A minibinder against a PaaI family thioesterase

The target was a PaaI family thioesterase from Acidocella sp. Its binding site consisted of an exposed beta strand and the helices and loops beside it.

Target sequence: MNEADFAALRGAILALPYVRMLGFDITREDGDLRGQLPFAERLIGNPLVPALHGGVVAALLHFTAAAQVMREARMARLPRVFTCTIEYLASPDLRDSYASASIVTRTRRFANVRVSAWQPHSGKTIAAATMQFLTGQMD

Starting minibinder, 83 residues: MKFELRFRTKELELVIRVRGKGEAAFELVKKQLNKKMKEKNVSKEEYFDFMISALAILYMLFEDDEDDDDEVEVEVELERLDD

Predicted structure:
């Protein structure tokens, strides 16, 4: 993926106000895409439990997976998700989080993606998901 | 549009299936989820906000249908995994 194509992909994702409010970003690491979610206080879920909101962990997974589909299928817009299974594996600490995704299967019409999120400070994998995206027109 | 969202923790599995979209679908998901969480005595603050936030994110990101006044159907299944 060349620099212009990456910039366009990143720009499409960051155009979403919610993405900017989260502080989510996408970077290239070793020729692959990586989602970033820097910690911020607004990301705390239950104030009685020092953990990130589960919804922002889901967003990290979703946008990272969507970005990988956009790259692999050469899409200019974020693809629609129609199936999403998320497993919450460990409590997400109040730290930076990252995610990476891989395409399991792709057809003209959809892509099946595996994505996981982790926090480097503890080495924890906090969540993993399988998602199916539309990459073409439905019937 | 059909949509299936499945969340799994060590203690719970939550499945939300939606046909339709928009505010009506979101409000019906909230209503059905509240009902199921009361039935299963699940903490509202940890799982309800979590699930509703995730669903709202997904719908907001992929809402581009021009005609969305079709019927709305929602199914919510909630199961404790260590019973």

At the start, the binder's first strand paired with the target's strand from Phe82 to Tyr88, through backbone hydrogen bonds made by binder Glu4, Arg6 and Arg8. All structures here were modelled, and their binding effects computed rather than measured.

The first trial was Lys2Leu, at a binder strand residue that only grazed target Phe82. The design ranked about level with the start, which remained the running best. Leucine also just brushed Phe82, probably burying too little surface to matter.

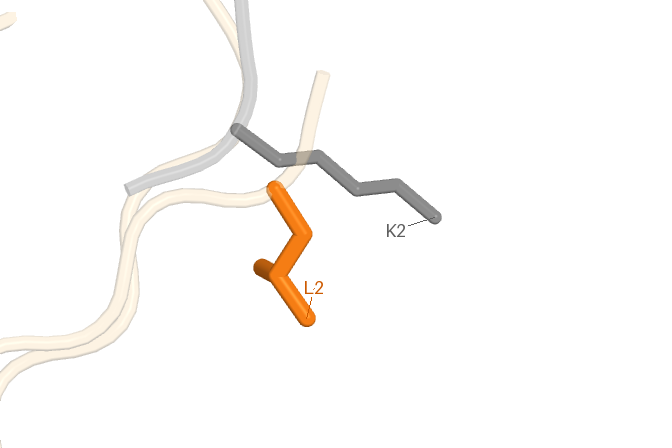
Lys2Leu is shown with the old side chain gray and the new one orange; target residues, blue in close-ups, are too distant to appear here. Here and below, any dashes link polar atoms that lie close in one sampled model; a bond that most other predictions lack is treated as absent in the text.

Next came Glu46His, in the binder's second helix, where glutamate had no lasting contact with the target. Predicted binding was essentially unchanged, and the swap was dropped. Histidine found no partner either, although binder Met1 settled against target Phe82.

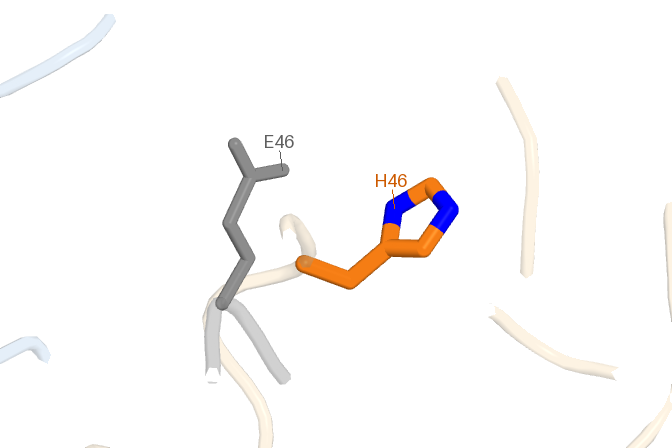
Glu46His is shown with the old binder laid onto the new pose and no target residue near enough to draw.

Leu5Lys replaced a binder strand leucine that rested on target Cys84. It was predicted to destabilize the complex and was set aside. The model could not place this variant reliably, but a charged side chain plausibly suited the nonpolar contact less well.

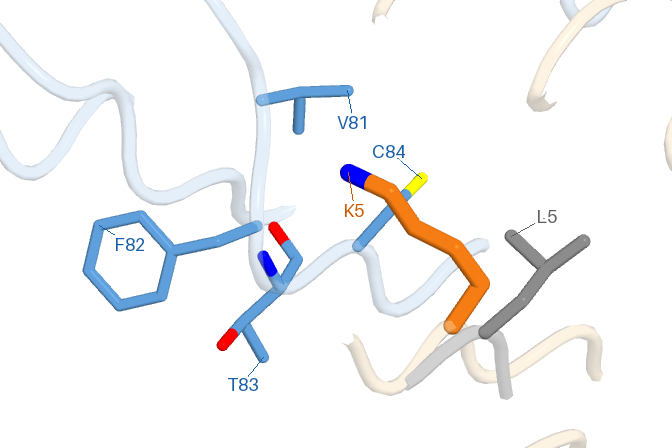
The Leu5Lys variant is laid onto the earlier pose, beside target Val81, Phe82, Thr83 and Cys84.

Arg6Leu changed the neighboring binder residue, which lay against target Thr85 and made backbone hydrogen bonds with Cys84 and Ile86. It ranked lower than the running best, and its pose was uncertain. Leucine can make the same backbone bonds, so arginine's length or charge may have mattered.

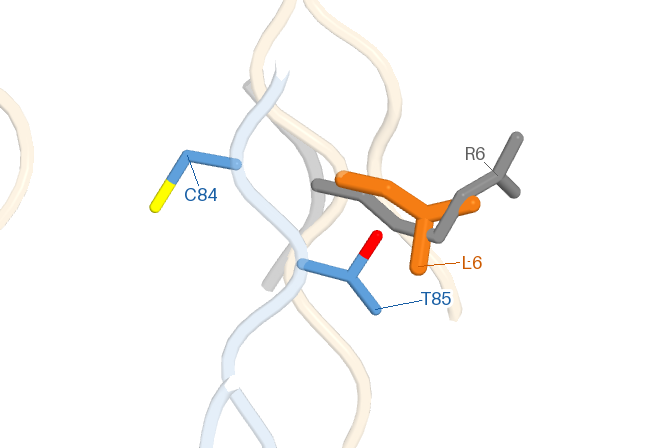
Arg6Leu is shown with target Cys84 and Thr85.

Phe62Leu trimmed a residue of the binder's second helix that had no consistent target contact. The swap was computed to be roughly neutral and was not kept. Leucine likewise stayed unengaged, suggesting that the ring had contributed little to the interface.

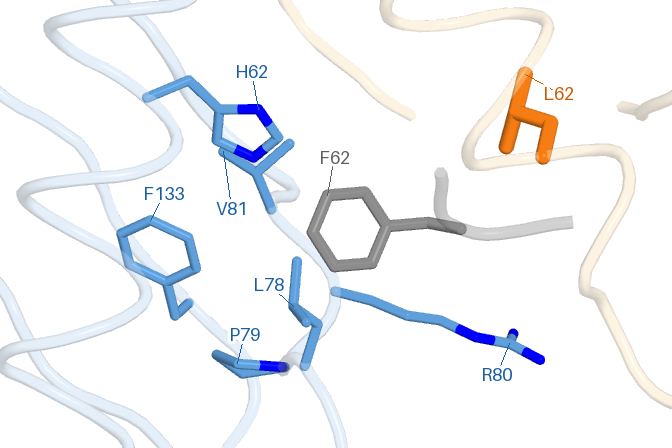
Binder Phe62Leu is shown near target His62, Arg80, Val81 and Phe133.

Phe3Glu put an acid on the binder's first strand, where phenylalanine touched target Val81 and Phe82. The ranking hardly moved, so phenylalanine stayed. Glutamate kept the Phe82 contact and formed a salt bridge with target Arg80, while binder Met1 and Ile52 reached target Phe82 and Gly55, respectively. These gains may have merely offset the lost aromatic packing.

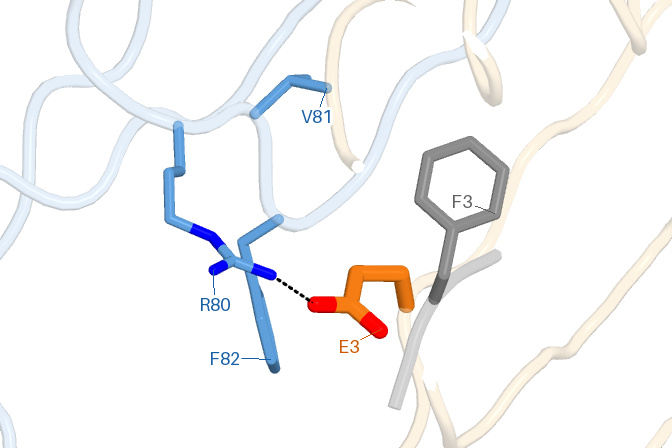
Phe3Glu is shown with target Arg80, Val81 and Phe82.

Phe50Ile altered a residue of the binder's second helix that leaned on target Tyr88. By the model, the variant was about as likely to bind, and it was not carried forward. Isoleucine touched both Tyr88 and target Gly54, so a branched hydrocarbon could apparently stand in for the ring.

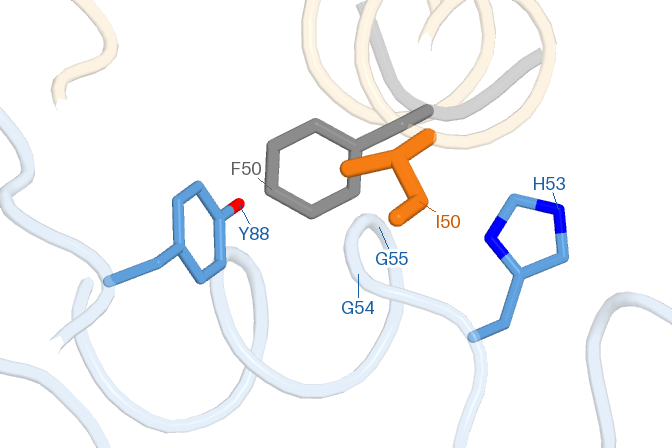
Phe50Ile is shown with target His53, Gly54, Gly55 and Tyr88.

Leu5Gln returned to the binder leucine over target Cys84. The swap was predicted to impair binding and was discarded. No dependable pose emerged. Since glutamine is neutral, lost hydrophobic character seemed a better explanation for both swaps here than charge alone.

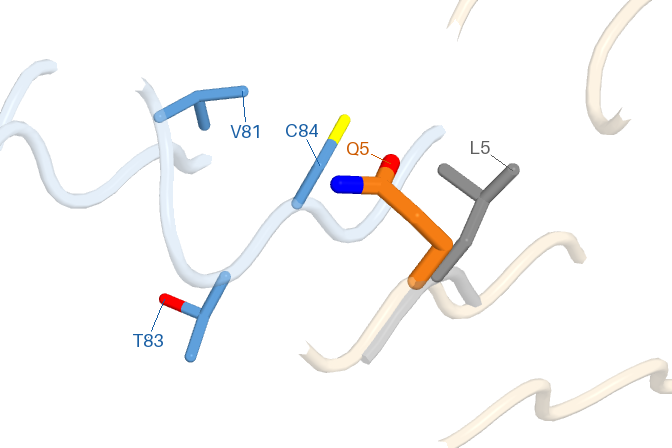
Leu5Gln is shown with target Val81, Thr83 and Cys84.

Glu45Arg reversed a charge in the binder's second helix, where glutamate lightly touched target Asn46. It ranked alongside the running best, which was still the starting design. Arginine lay against target Val49, a loop contact that seemingly added little.

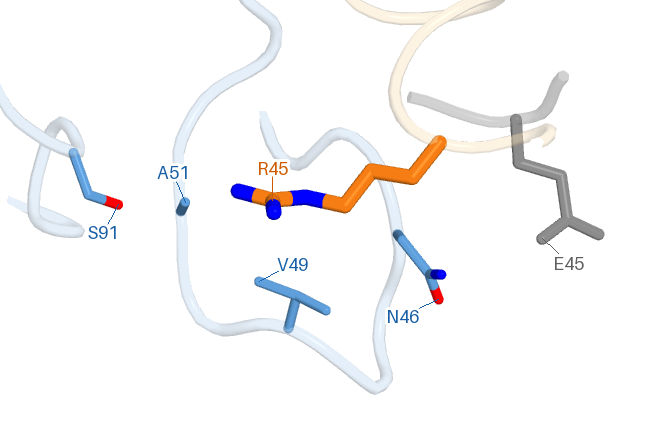
Glu45Arg is shown with target Asn46, Val49, Ala51 and Ser91.

Ile52Ser placed a small polar side chain in the same helix, where isoleucine had no steady partner on the target. It was predicted to stabilize the complex and became the running best. Serine hydrogen-bonded to target His53 and the backbone of Gly55. Elsewhere, binder Asp49 bonded to the backbone of target Gly54, while binder Ala56 met target Gly55 and binder Ile57 met target Ala58. Glycines leave their backbone accessible, and a small hydroxyl-bearing residue probably let the helix sit closer to them.

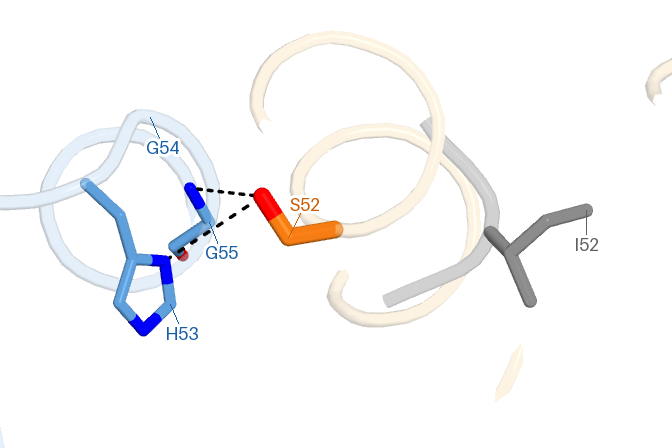
Ile52Ser is shown with target His53, Gly54 and Gly55, the old binder laid onto the new pose.

On that background, Ile57Met changed a binder helix residue now touching target Ala58 and His62. The swap was computed to be favorable and was kept. Methionine held those contacts and extended to target Cys84. Binder Phe48 also met target Asn46, and binder Met60 met target Tyr18 and Ala59. The longer, unbranched chain likely fitted better between the target's helix and strand.

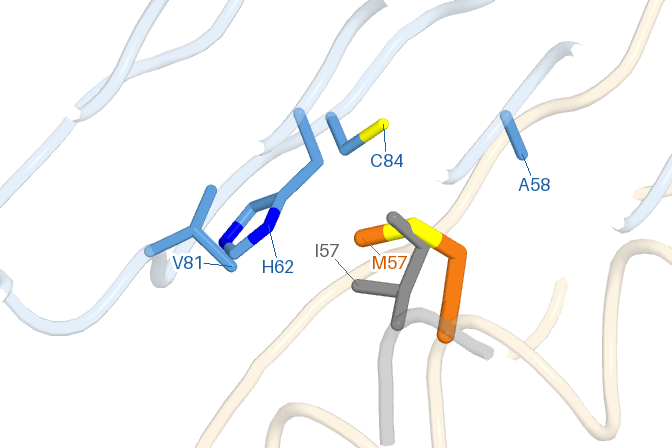
Ile57Met is shown with target Ala58, His62, Val81 and Cys84.

Asp64Phe put an aromatic ring in a binder loop, where aspartate made no regular target contact. The variant ranked lower and was dropped. Phenylalanine gained no contact, and the hydrogen bond from binder Asp49 to target Gly54 disappeared. An exposed hydrophobic ring may have been costly, but the contacts did not settle the cause.

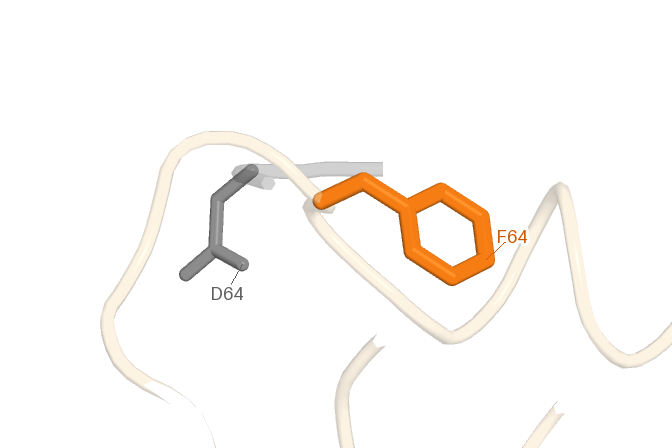
Asp64Phe is shown with the old binder laid onto the new pose and no target residue within drawing range.

Arg6Gln revisited the binder arginine that rested on target Thr85 and paired with the backbone of Cys84 and Ile86. By the model, this variant was far less likely to bind, so arginine stayed. Glutamine preserved all those contacts, although binder Met57 lost touch with target Ala58. That small difference hardly explained so large a drop. With leucine also ranking lower, the inference was that this position favored arginine's reach or positive charge.

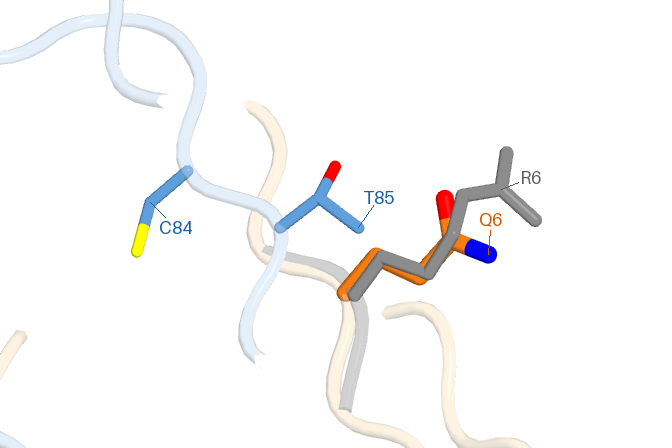
Arg6Gln is shown with target Cys84 and Thr85.

Asp49Leu replaced the binder helix aspartate that hydrogen-bonded to the backbone of target Gly54. It was predicted to improve binding and joined the running best. Leucine packed against target Tyr88, while both the aspartate's bond and one from binder Ser53 to Gly54 were lost. Covering the tyrosine ring was probably worth more than those bonds, especially as an acid is costly to remove from water.

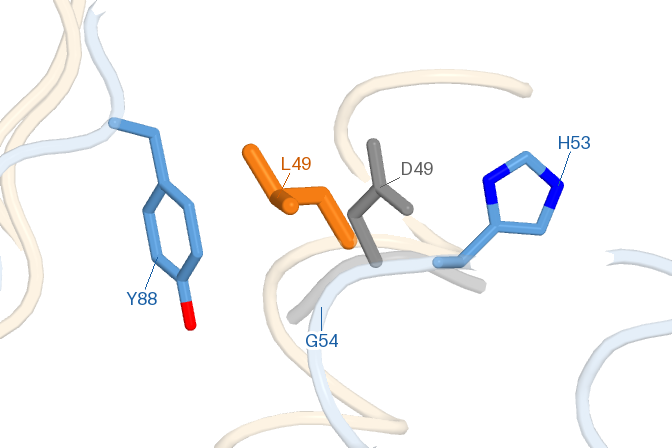
Asp49Leu is shown with target His53, Gly54 and Tyr88.

Met1Ile changed the binder's first residue, which lay along target Arg80. The swap was computed to be unfavorable and was not retained. Isoleucine still touched Arg80, so the contacts offered no explanation.

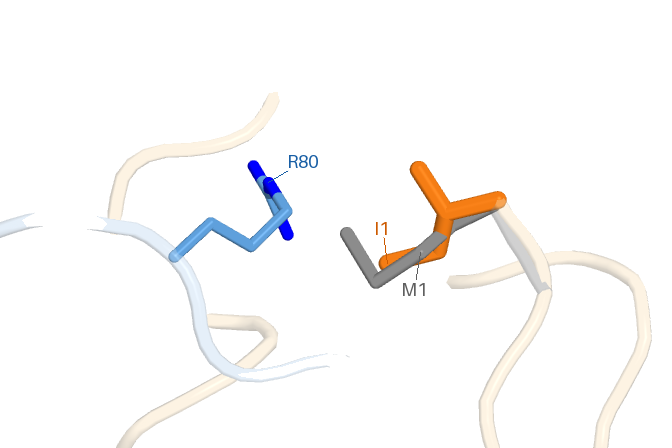
Met1Ile is shown with target Arg80.

Leu5Lys was then tried on the updated binder, in which leucine only skimmed target Cys84. It was predicted to destabilize the complex severely and was rejected. Lysine did contact Cys84, but binder Met57 lost target Ala58 and His62, and binder Met1 moved from target Arg80 to Phe82. A polar group here may have disturbed the nonpolar packing nearby, in keeping with the earlier swaps at this position.

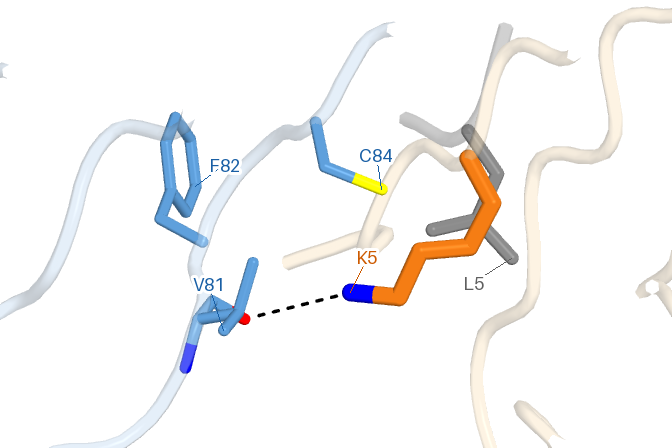
Leu5Lys is shown with target Val81, Phe82 and Cys84.

The best design overall was Ile52Ser + Ile57Met + Asp49Leu. It ranked far higher than the start, and its interface was predicted with confidence.

Final sequence: MKFELRFRTKELELVIRVRGKGEAAFELVKKQLNKKMKEKNVSKEEYFLFMSSALAMLYMLFEDDEDDDDEVEVEVELERLDD

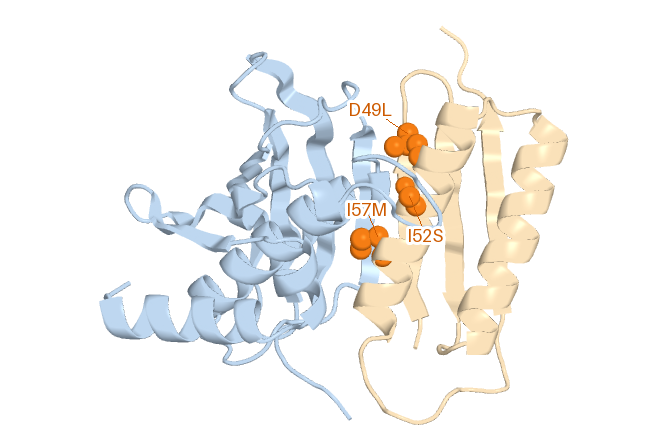
The final complex is shown with the target pale blue, the binder pale orange, and the side chains from Ile52Ser + Ile57Met + Asp49Leu as orange spheres.

Taken together, the predictions favored a binder that paired a strand with the target and fitted a helix alongside. Binder positions 4, 6 and 8 supplied the backbone bonds. Binder Phe7 covered target Ile86 and Tyr88, and binder Arg8 formed a salt bridge with target Glu87, though neither was varied. Among the side chains tried, the strand preferred hydrophobic leucine at position 5 and arginine at 6.

On the binder's helix, the predictions favored a nonpolar residue at 49 against target Tyr88, a small hydrogen-bonding one at 52 against target Gly54 and Gly55, and a long, flexible hydrophobic one at 57 reaching target Ala58, His62 and Cys84. Binder Met60, also never varied, extended that packing to target Tyr18, Ala59, His62 and Phe63. The choices to avoid, by the model, were polar or charged residues at binder position 5, leucine or glutamine at 6, isoleucine at 1 and phenylalanine at 64.